# Side-chain preferences of a minibinder against a bacterial universal stress protein

A methionine on a helix of the target, a bacterial universal stress protein, marked the binding site, with nonpolar and acidic residues around it and several loops nearby. The binder was a helical miniprotein of 65 residues. All structures and effects on binding were computed, and none was tested by experiment.

Target sequence: MEIKKILFPTDFMEGTVQAIPYAVDLAKKYGARLYIIHVIHEVTRATGLYVPHIAVDELYKSMQAEAEKEITRVYLEELRGFGDVEYKVLTGIPYEEIINFAENNAMNMIVMGTHGRKGLDRLFFGSTAEKVVKGAHCPVLTVRAKEFSE

Starting binder sequence: MTEEEIEEVYEDALQFAANKRLAKRYFEEQGDPAKEKEAAEFLDQVAKKYLKRHGLEELLPLLNQ

Co-folded model of the target and the binder:
């Protein structure tokens, strides 16, 4: 088995941010390239809602531009000293885009965080993570977050 | 509604909150408080419509994170 491409999907939540050290460590150990992606959830196009001063396309472009900056901002310290990384921002349904990206780009492994949850008085694995585990054709390493506030 | 369905809707609400934060930060950096407010209100309306469809409007406050 040869691990050359590792995918790390991020939603910028603390539980996911806590998972990045595992992805970096594995990428270093295998000499693999790390792919960090974010999926902007594109539900708004399906609703037909109107925004009088902002075109819907401008809104999605604003989110994409800021997400590109946010990936760099959030992960700068964790990626210090590790240069074999690529960033991507996608738009669509998160689990579908993650699975499709992994297949289309021949990812050898997915490393992703799972969520603990506060506010509904129970812990959740994460719907995206569950669907990725069930649907991906490569190994998925899930990293359970330490206690946090949601 | 099953536990799995509730978890999916909750996670979607968190994603809508992330979309809202990204858009607000962009327009804040542009110095455009009118567009910042309009973007936030639009994204709140989208989330409210989605959450109402699933009977989980109590999750709408998540968009203020």
């Amino acid at each position: 088995m040869e691990i050359k491409k590792i995918l790390f999907p991020t939603d910028f939540m603390e539980g996911t941010v806590q998972a990045i050290p595992y992805a970096v460590d594995l990428a270093k150990k295998y000499g693999a390239r790390l792919y960090i992606i974010h999926v902007i959830h594109e539900v708004t196009r399906a609703t037909g809602l109107y925004v009088p001063h902002i075109a819907v396309d401008e809104l999605y472009k604003s989110m994409q531009a800021e997400a590109e900056k946010e990936i760099t901002r959030v992960y700068l310290e964790e990626l210090r000293g590790f240069g074999d990384v690529e960033y991507k921002v996608l738009t669509g349904i998160p689990y579908e885009e993650i699975i499709n990206f992994a297949e289309n780009n021949a990812m050898n492994m997915i490393v992703m965080g799972t969520h603990g949850r506060k506010g509904l008085d129970r812990l959740f694995f994460g719907s995206t993570a569950e669907k990725v585990v069930k649907g991906a054709h490569c190994p998925v390493l899930t990293v359970r977050a330490k206690e946090f506030s949601e | 509604m099953t536990e799995e369905e509730i978890e999916e809707v909750y996670e979607d609400a968190l994603q809508f909150a992330a979309n809202k934060r990204l858009a607000k930060r962009y327009f804040e950096e542009q110095g455009d408080p009118a567009k910042e407010k309009e973007a936030a209100e639009f994204l709140d309306q989208v989330a409210k419509k989605y959450l109402k469809r699933h009977g989980l409007e109590e999750l709408l406050p998540l968009l203020n994170q």

Each candidate carried substitutions in the binder and was compared with the working design, the best sequence up to that point. Because substitutions came in pairs, explanations for their individual effects are inferences.

## The Gly126–Thr128 turn of the target

E11R with E38D in the binder was expected to lower affinity for the target sharply. Binder Glu11, in the first helix, had hydrogen-bonded to the backbone of target Ser127 and Thr128 and to the Thr128 side chain. Arg11 exchanged these bonds for a salt bridge with target Asp11. In the second helix, Asp38 kept its bonds to target His53 but no longer reached Pro52 or Ile54. Backbone amides at the start of a helix suit a carboxylate, so losing Glu11 was plausibly costly.

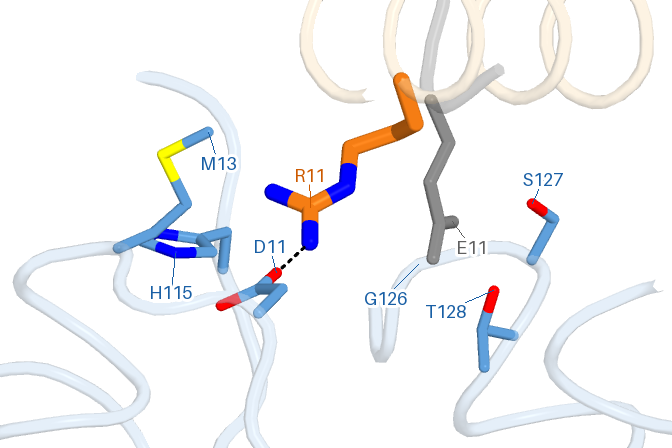
E11R beside target Asp11, Ser127 and Thr128, with the old side chain gray, the new one orange and target residues blue. Only one of the repeated predictions is pictured each time, with dashes for its possible hydrogen bonds; the text goes by what most predictions agree on, which may be fewer bonds.

The E11N/L59A variant showed poorer predicted binding. Binder Asn11 hydrogen-bonded to target Ser127 and touched Phe124, but the backbone bonds were gone. Binder position 59, in the third helix, had no steady target contact before or after, which pointed to the shorter, neutral Asn11 as the likelier cause.

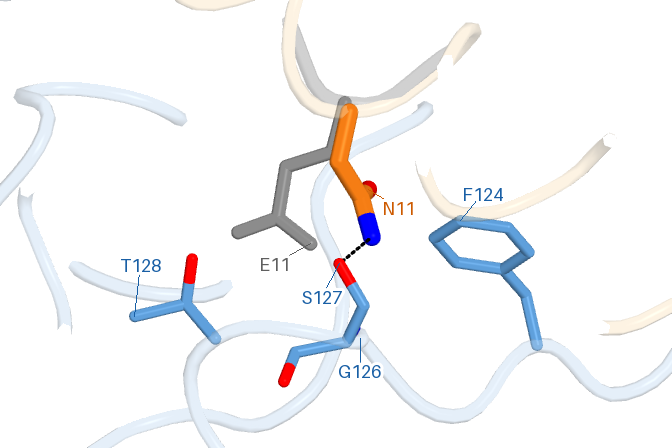
E11N near target Phe124, Gly126, Ser127 and Thr128.

## The target's Met63 helix and the preceding loop

L22F and F42Y were examined together, and modeled binding was enhanced. Binder Leu22, in the first helix, had rested against target Met63, Glu66 and Ala67; Phe22 also reached Phe12 and Glu70. In the second helix, Tyr42 retained the contacts of Phe42 with target Leu49, Tyr50, Val51 and Leu59. The larger ring at position 22 may have filled its site more completely. Both substitutions entered the working design.

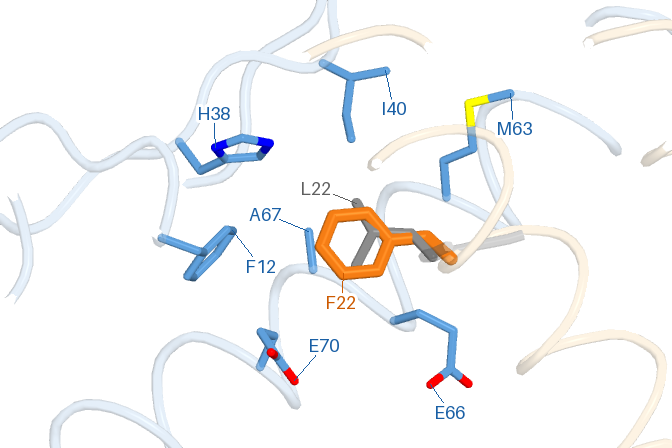
L22F among target Phe12, Met63, Glu66, Ala67 and Glu70.

Against the target, K35N with A39G made for a worse predicted binder. Binder Lys35, in the second helix, had lain against target Ile54 and formed a salt bridge with Glu58, whereas Asn35 only grazed His53 and Ile54. Position 39 made little contact in either form, although glycine can destabilize a helix.

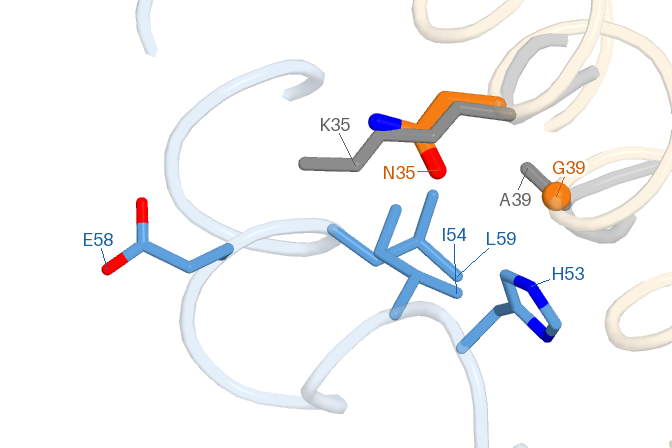
K35N and A39G near target His53, Ile54, Glu58 and Leu59.

## Along the binder's first helix

E4T with F16T was expected to lower affinity greatly. Binder Thr4 replaced a like-charge approach to target Glu130 with a hydrogen bond, and Thr16 touched target Val43 where Phe16 had no steady contact in this comparison. These contacts did not explain the decline, though threonine is a poor helix former.

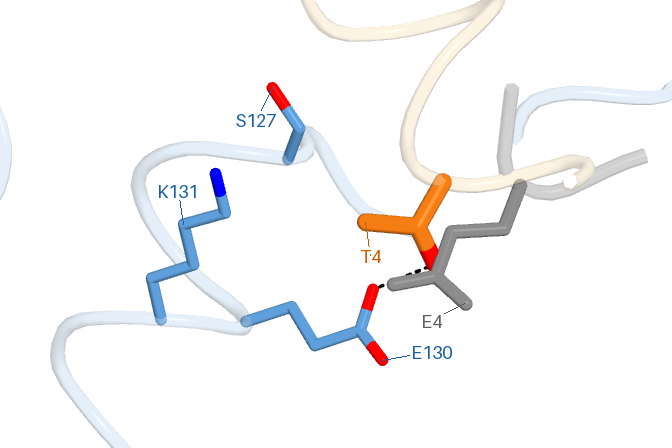
E4T near target Ser127, Glu130 and Lys131.

The E11L/F22Y variant showed weaker computed binding. Binder Leu11 touched target His115 but could not supply the glutamate's hydrogen bonds to Ser127 and Thr128. Tyr22 kept the contacts along the Met63 helix but lost target Phe12. Either loss could have contributed.

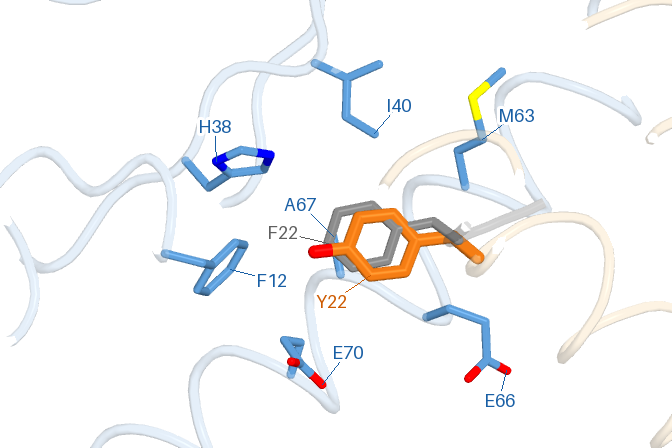
F22Y among target Phe12, Met63, Glu66, Ala67 and Glu70.

When Q15S and F22L were examined, predicted binding was essentially unaffected. Binder Ser15 lay against target His41, as Gln15 had, while Leu22 gave up target Phe12. The effects may have been small or offsetting, and the working design was retained.

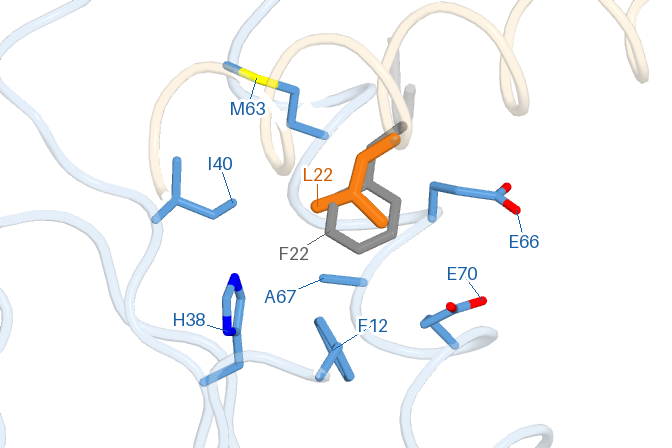
F22L beside target Phe12, Met63, Ala67 and Glu70.

D12Y with A23H made for a much worse binder in the models. Binder Tyr12 traded the aspartate's hydrogen bond to target His41 for packing against His41 and Val43. Ala23 had lightly touched target Leu59, Ser62 and Met63, whereas His23 pressed against Leu59. Binder Phe27 also lost target Ile54, suggesting that the added bulk disturbed the fit.

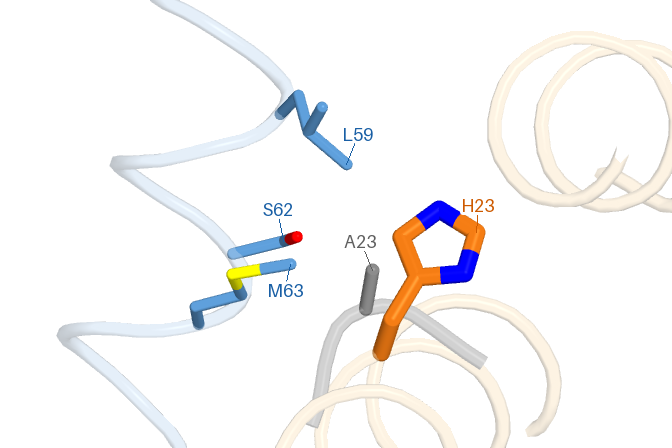
A23H facing target Leu59, Ser62 and Met63.

Y10I with F22N was expected to reduce affinity substantially. Binder Tyr10 had hydrogen-bonded to the backbone of target Lys118 and contacted Gly119, Leu120 and Phe124; Ile10 merely brushed Arg117. Asn22 retained only target Glu66. A small polar amide was probably a poor replacement for a ring lying against Phe12, Met63 and Ala67.

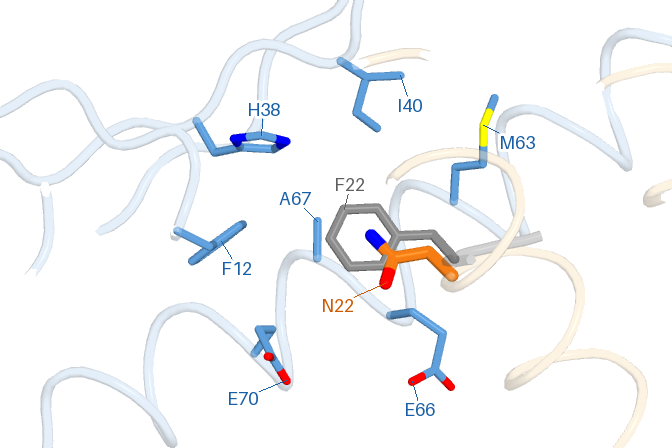
F22N near target Phe12, Met63, Glu66 and Ala67.

## The target's His41 strand and its surroundings

The N19L/A39Q variant showed far poorer predicted binding, and no reliable placement on the target was found. Binder Asn19, in the first helix, had hydrogen-bonded to the backbone of target His41 and touched Met63, while Ala39 had sat close to Ile54 and Leu59. Leucine cannot make that bond and glutamine needs more room, but without a dependable structure the cause remained uncertain.

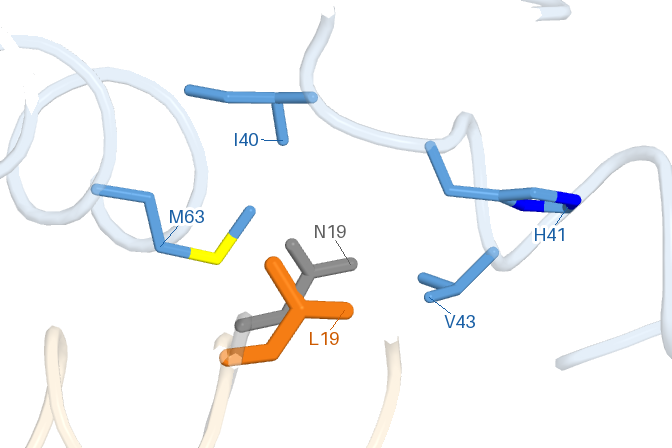
N19L with target Ile40, His41, Val43 and Met63.

E3D and Q15S were examined next, and computed binding improved. Binder Glu3, at the start of the first helix, had no steady contact in the working design, whereas Asp3 formed a salt bridge with target Arg122. Ser15 stayed against target His41, which binder Asp12 now also packed against. The salt bridge was a plausible source of the gain, though its effect was not isolated. Both substitutions were carried forward.

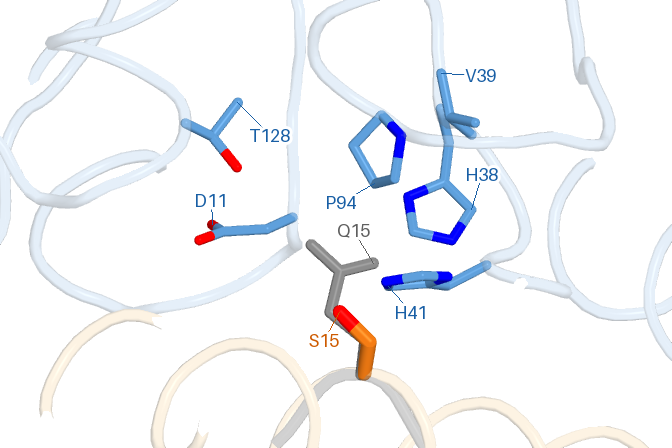
Q15S near target Asp11, His38, His41 and Thr128.

## The surface around target Leu59 and Ser62

A39S with L43Y made for a weaker predicted binder. In the second helix, Ser39 skimmed target Ile54 and Leu59 much as alanine had. Binder Leu43 had touched only target Leu59, and Tyr43 added Val43 and Met63. The extra contact did not account for the outcome; placing hydroxyl groups against nonpolar surface may have carried a cost.

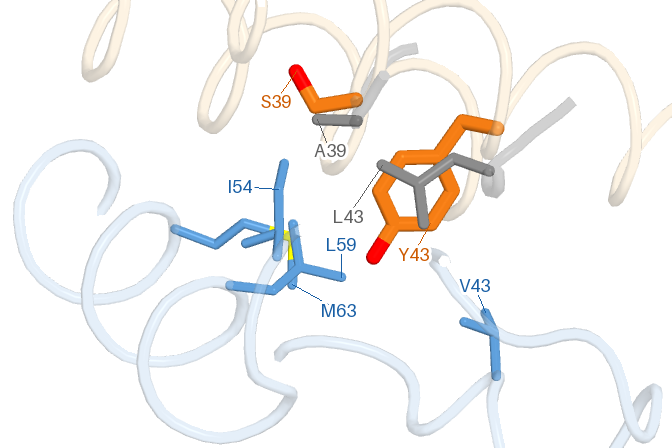
L43Y and A39S beside target Val43, Ile54, Leu59 and Met63.

L14I with Y26V was expected to lower affinity markedly. Binder Ile14 preserved the leucine's contact with target Met13. Tyr26 had spanned target Ser62, Ala65 and Glu66, but Val26 missed Ala65, and the salt bridge from binder Lys35 to target Glu58 disappeared. Reduced coverage and the addition of β-branched residues to the first helix were both possible causes.

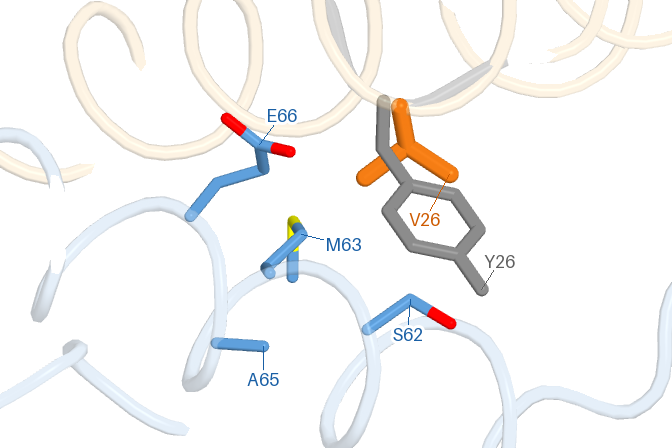
Y26V facing target Ser62, Ala65 and Glu66.

The F16H/F27Y variant showed poorer modeled binding. Binder Phe16 now contacted target His41 and Val43, of which His16 kept only Val43. Tyr27 held on to target Ile54 and hydrogen-bonded to Glu58 but lost Ser62. The new bond apparently did not offset the reduced packing of these more polar rings.

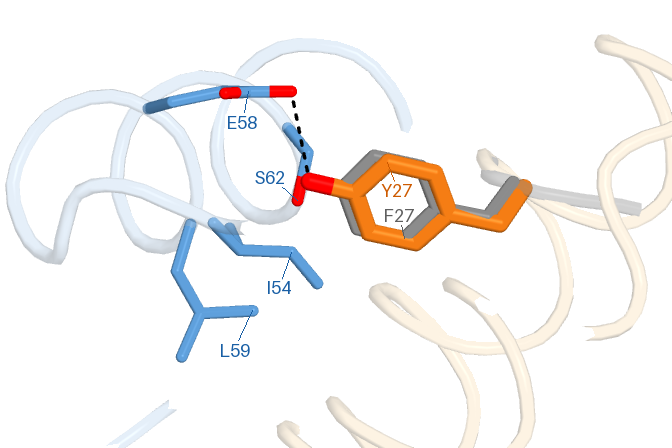
F27Y near target Ile54, Glu58 and Ser62.

Y10E and L43W were then examined, and predicted binding was enhanced. Binder position 10 only grazed target Arg117, both before and after. Trp43 extended the leucine's contact with target Leu59 to Val43, Met63 and Tyr60, the last of which Tyr43 had not reached. The broad indole ring probably suited this nonpolar patch. Binder Asp3 and Glu4 also gained contact with target Leu123. Both substitutions joined the working design.

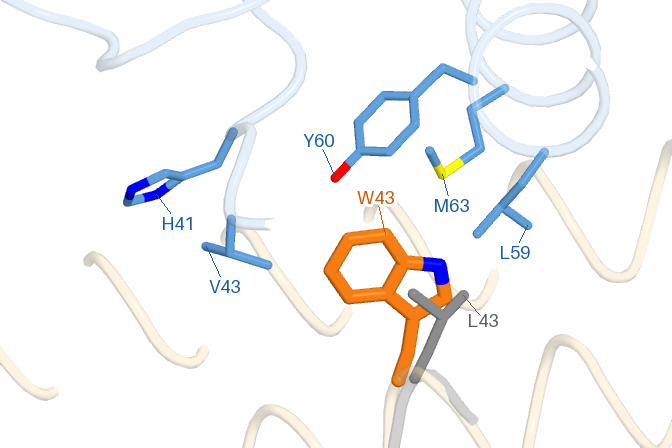
L43W among target Val43, Leu59, Tyr60 and Met63.

## The target surface from Phe12 to Glu70

F16L with F22N made for a far worse predicted binder. Binder Leu16 kept target Val43 but lost His41, and Asn22 again shed all of the ring's contacts except target Glu66. Binder Asp3 also lost its salt bridge with target Arg122. A large decline with Asn22 alongside a different partner substitution strengthened the inference that it was unsuitable here.

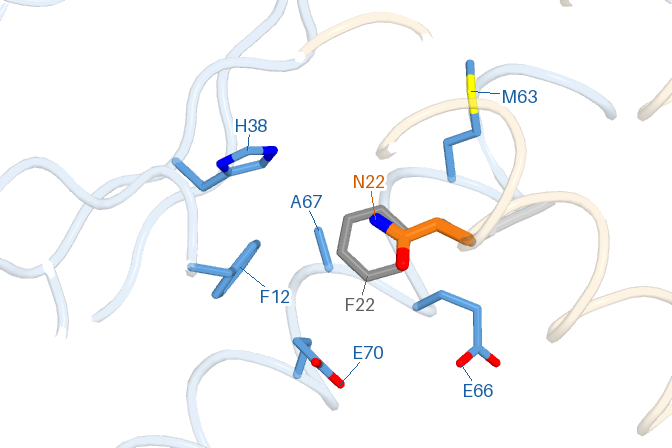
F22N near target Phe12, Met63, Glu66, Ala67 and Glu70.

F22L with Y26F was expected to lower affinity. Binder Leu22 lost target Phe12 and Glu70, Phe26 lost target Glu66, and the Asp3 salt bridge was again absent. Because F22L had earlier appeared in a neutral pair, it could not be assigned the decline alone.

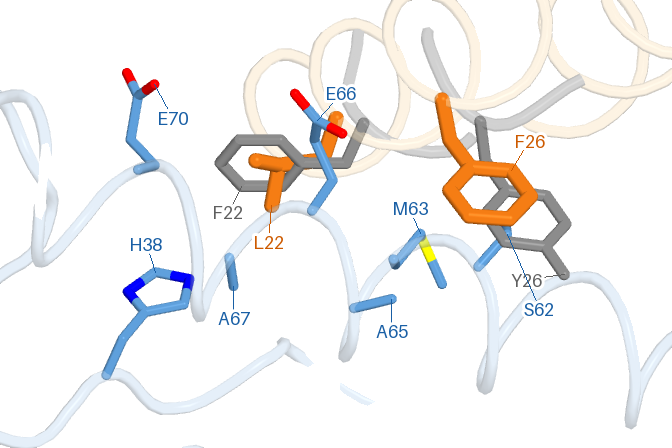
F22L and Y26F along target Ser62, Met63, Ala65, Glu66 and Glu70.

## What the predictions favored

The best design overall carried E3D, Y10E, Q15S, L22F, F42Y and L43W. It was predicted to bind far better than the starting sequence, and its interface was modeled with confidence.

Final binder sequence: MTDEEIEEVEEDALSFAANKRFAKRYFEEQGDPAKEKEAAEYWDQVAKKYLKRHGLEELLPLLNQ

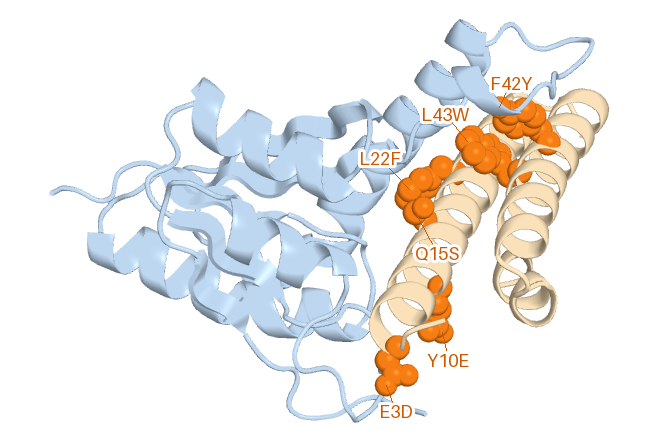
The final complex, with the target pale blue, the binder pale orange and side chains that differ from the start shown as orange spheres.

The predictions favored broad, largely nonpolar rings around target Met63: binder Phe22 reaching target Phe12, and binder Trp43 covering target Val43, Leu59 and Tyr60. Binder Phe16, Tyr26, Phe27 and Tyr42 extended this aromatic surface.

The favored polar anchors were binder Glu11 at the backbone of target Ser127 and Thr128 and, less certainly, binder Asn19 at the backbone of target His41. Binder Glu38 bonded to target His53, while binder Asp3 and Lys35 paired with target Arg122 and Glu58. Binder position 15 accepted serine, and position 10 did not require a ring.

Subject to the pairing of substitutions, the models argued against replacing binder Glu11, placing asparagine at position 22, changing the alanines at positions 23 and 39, or introducing β-branched residues into the first helix. Added contacts alone, as with binder Tyr43, did not ensure better predicted binding.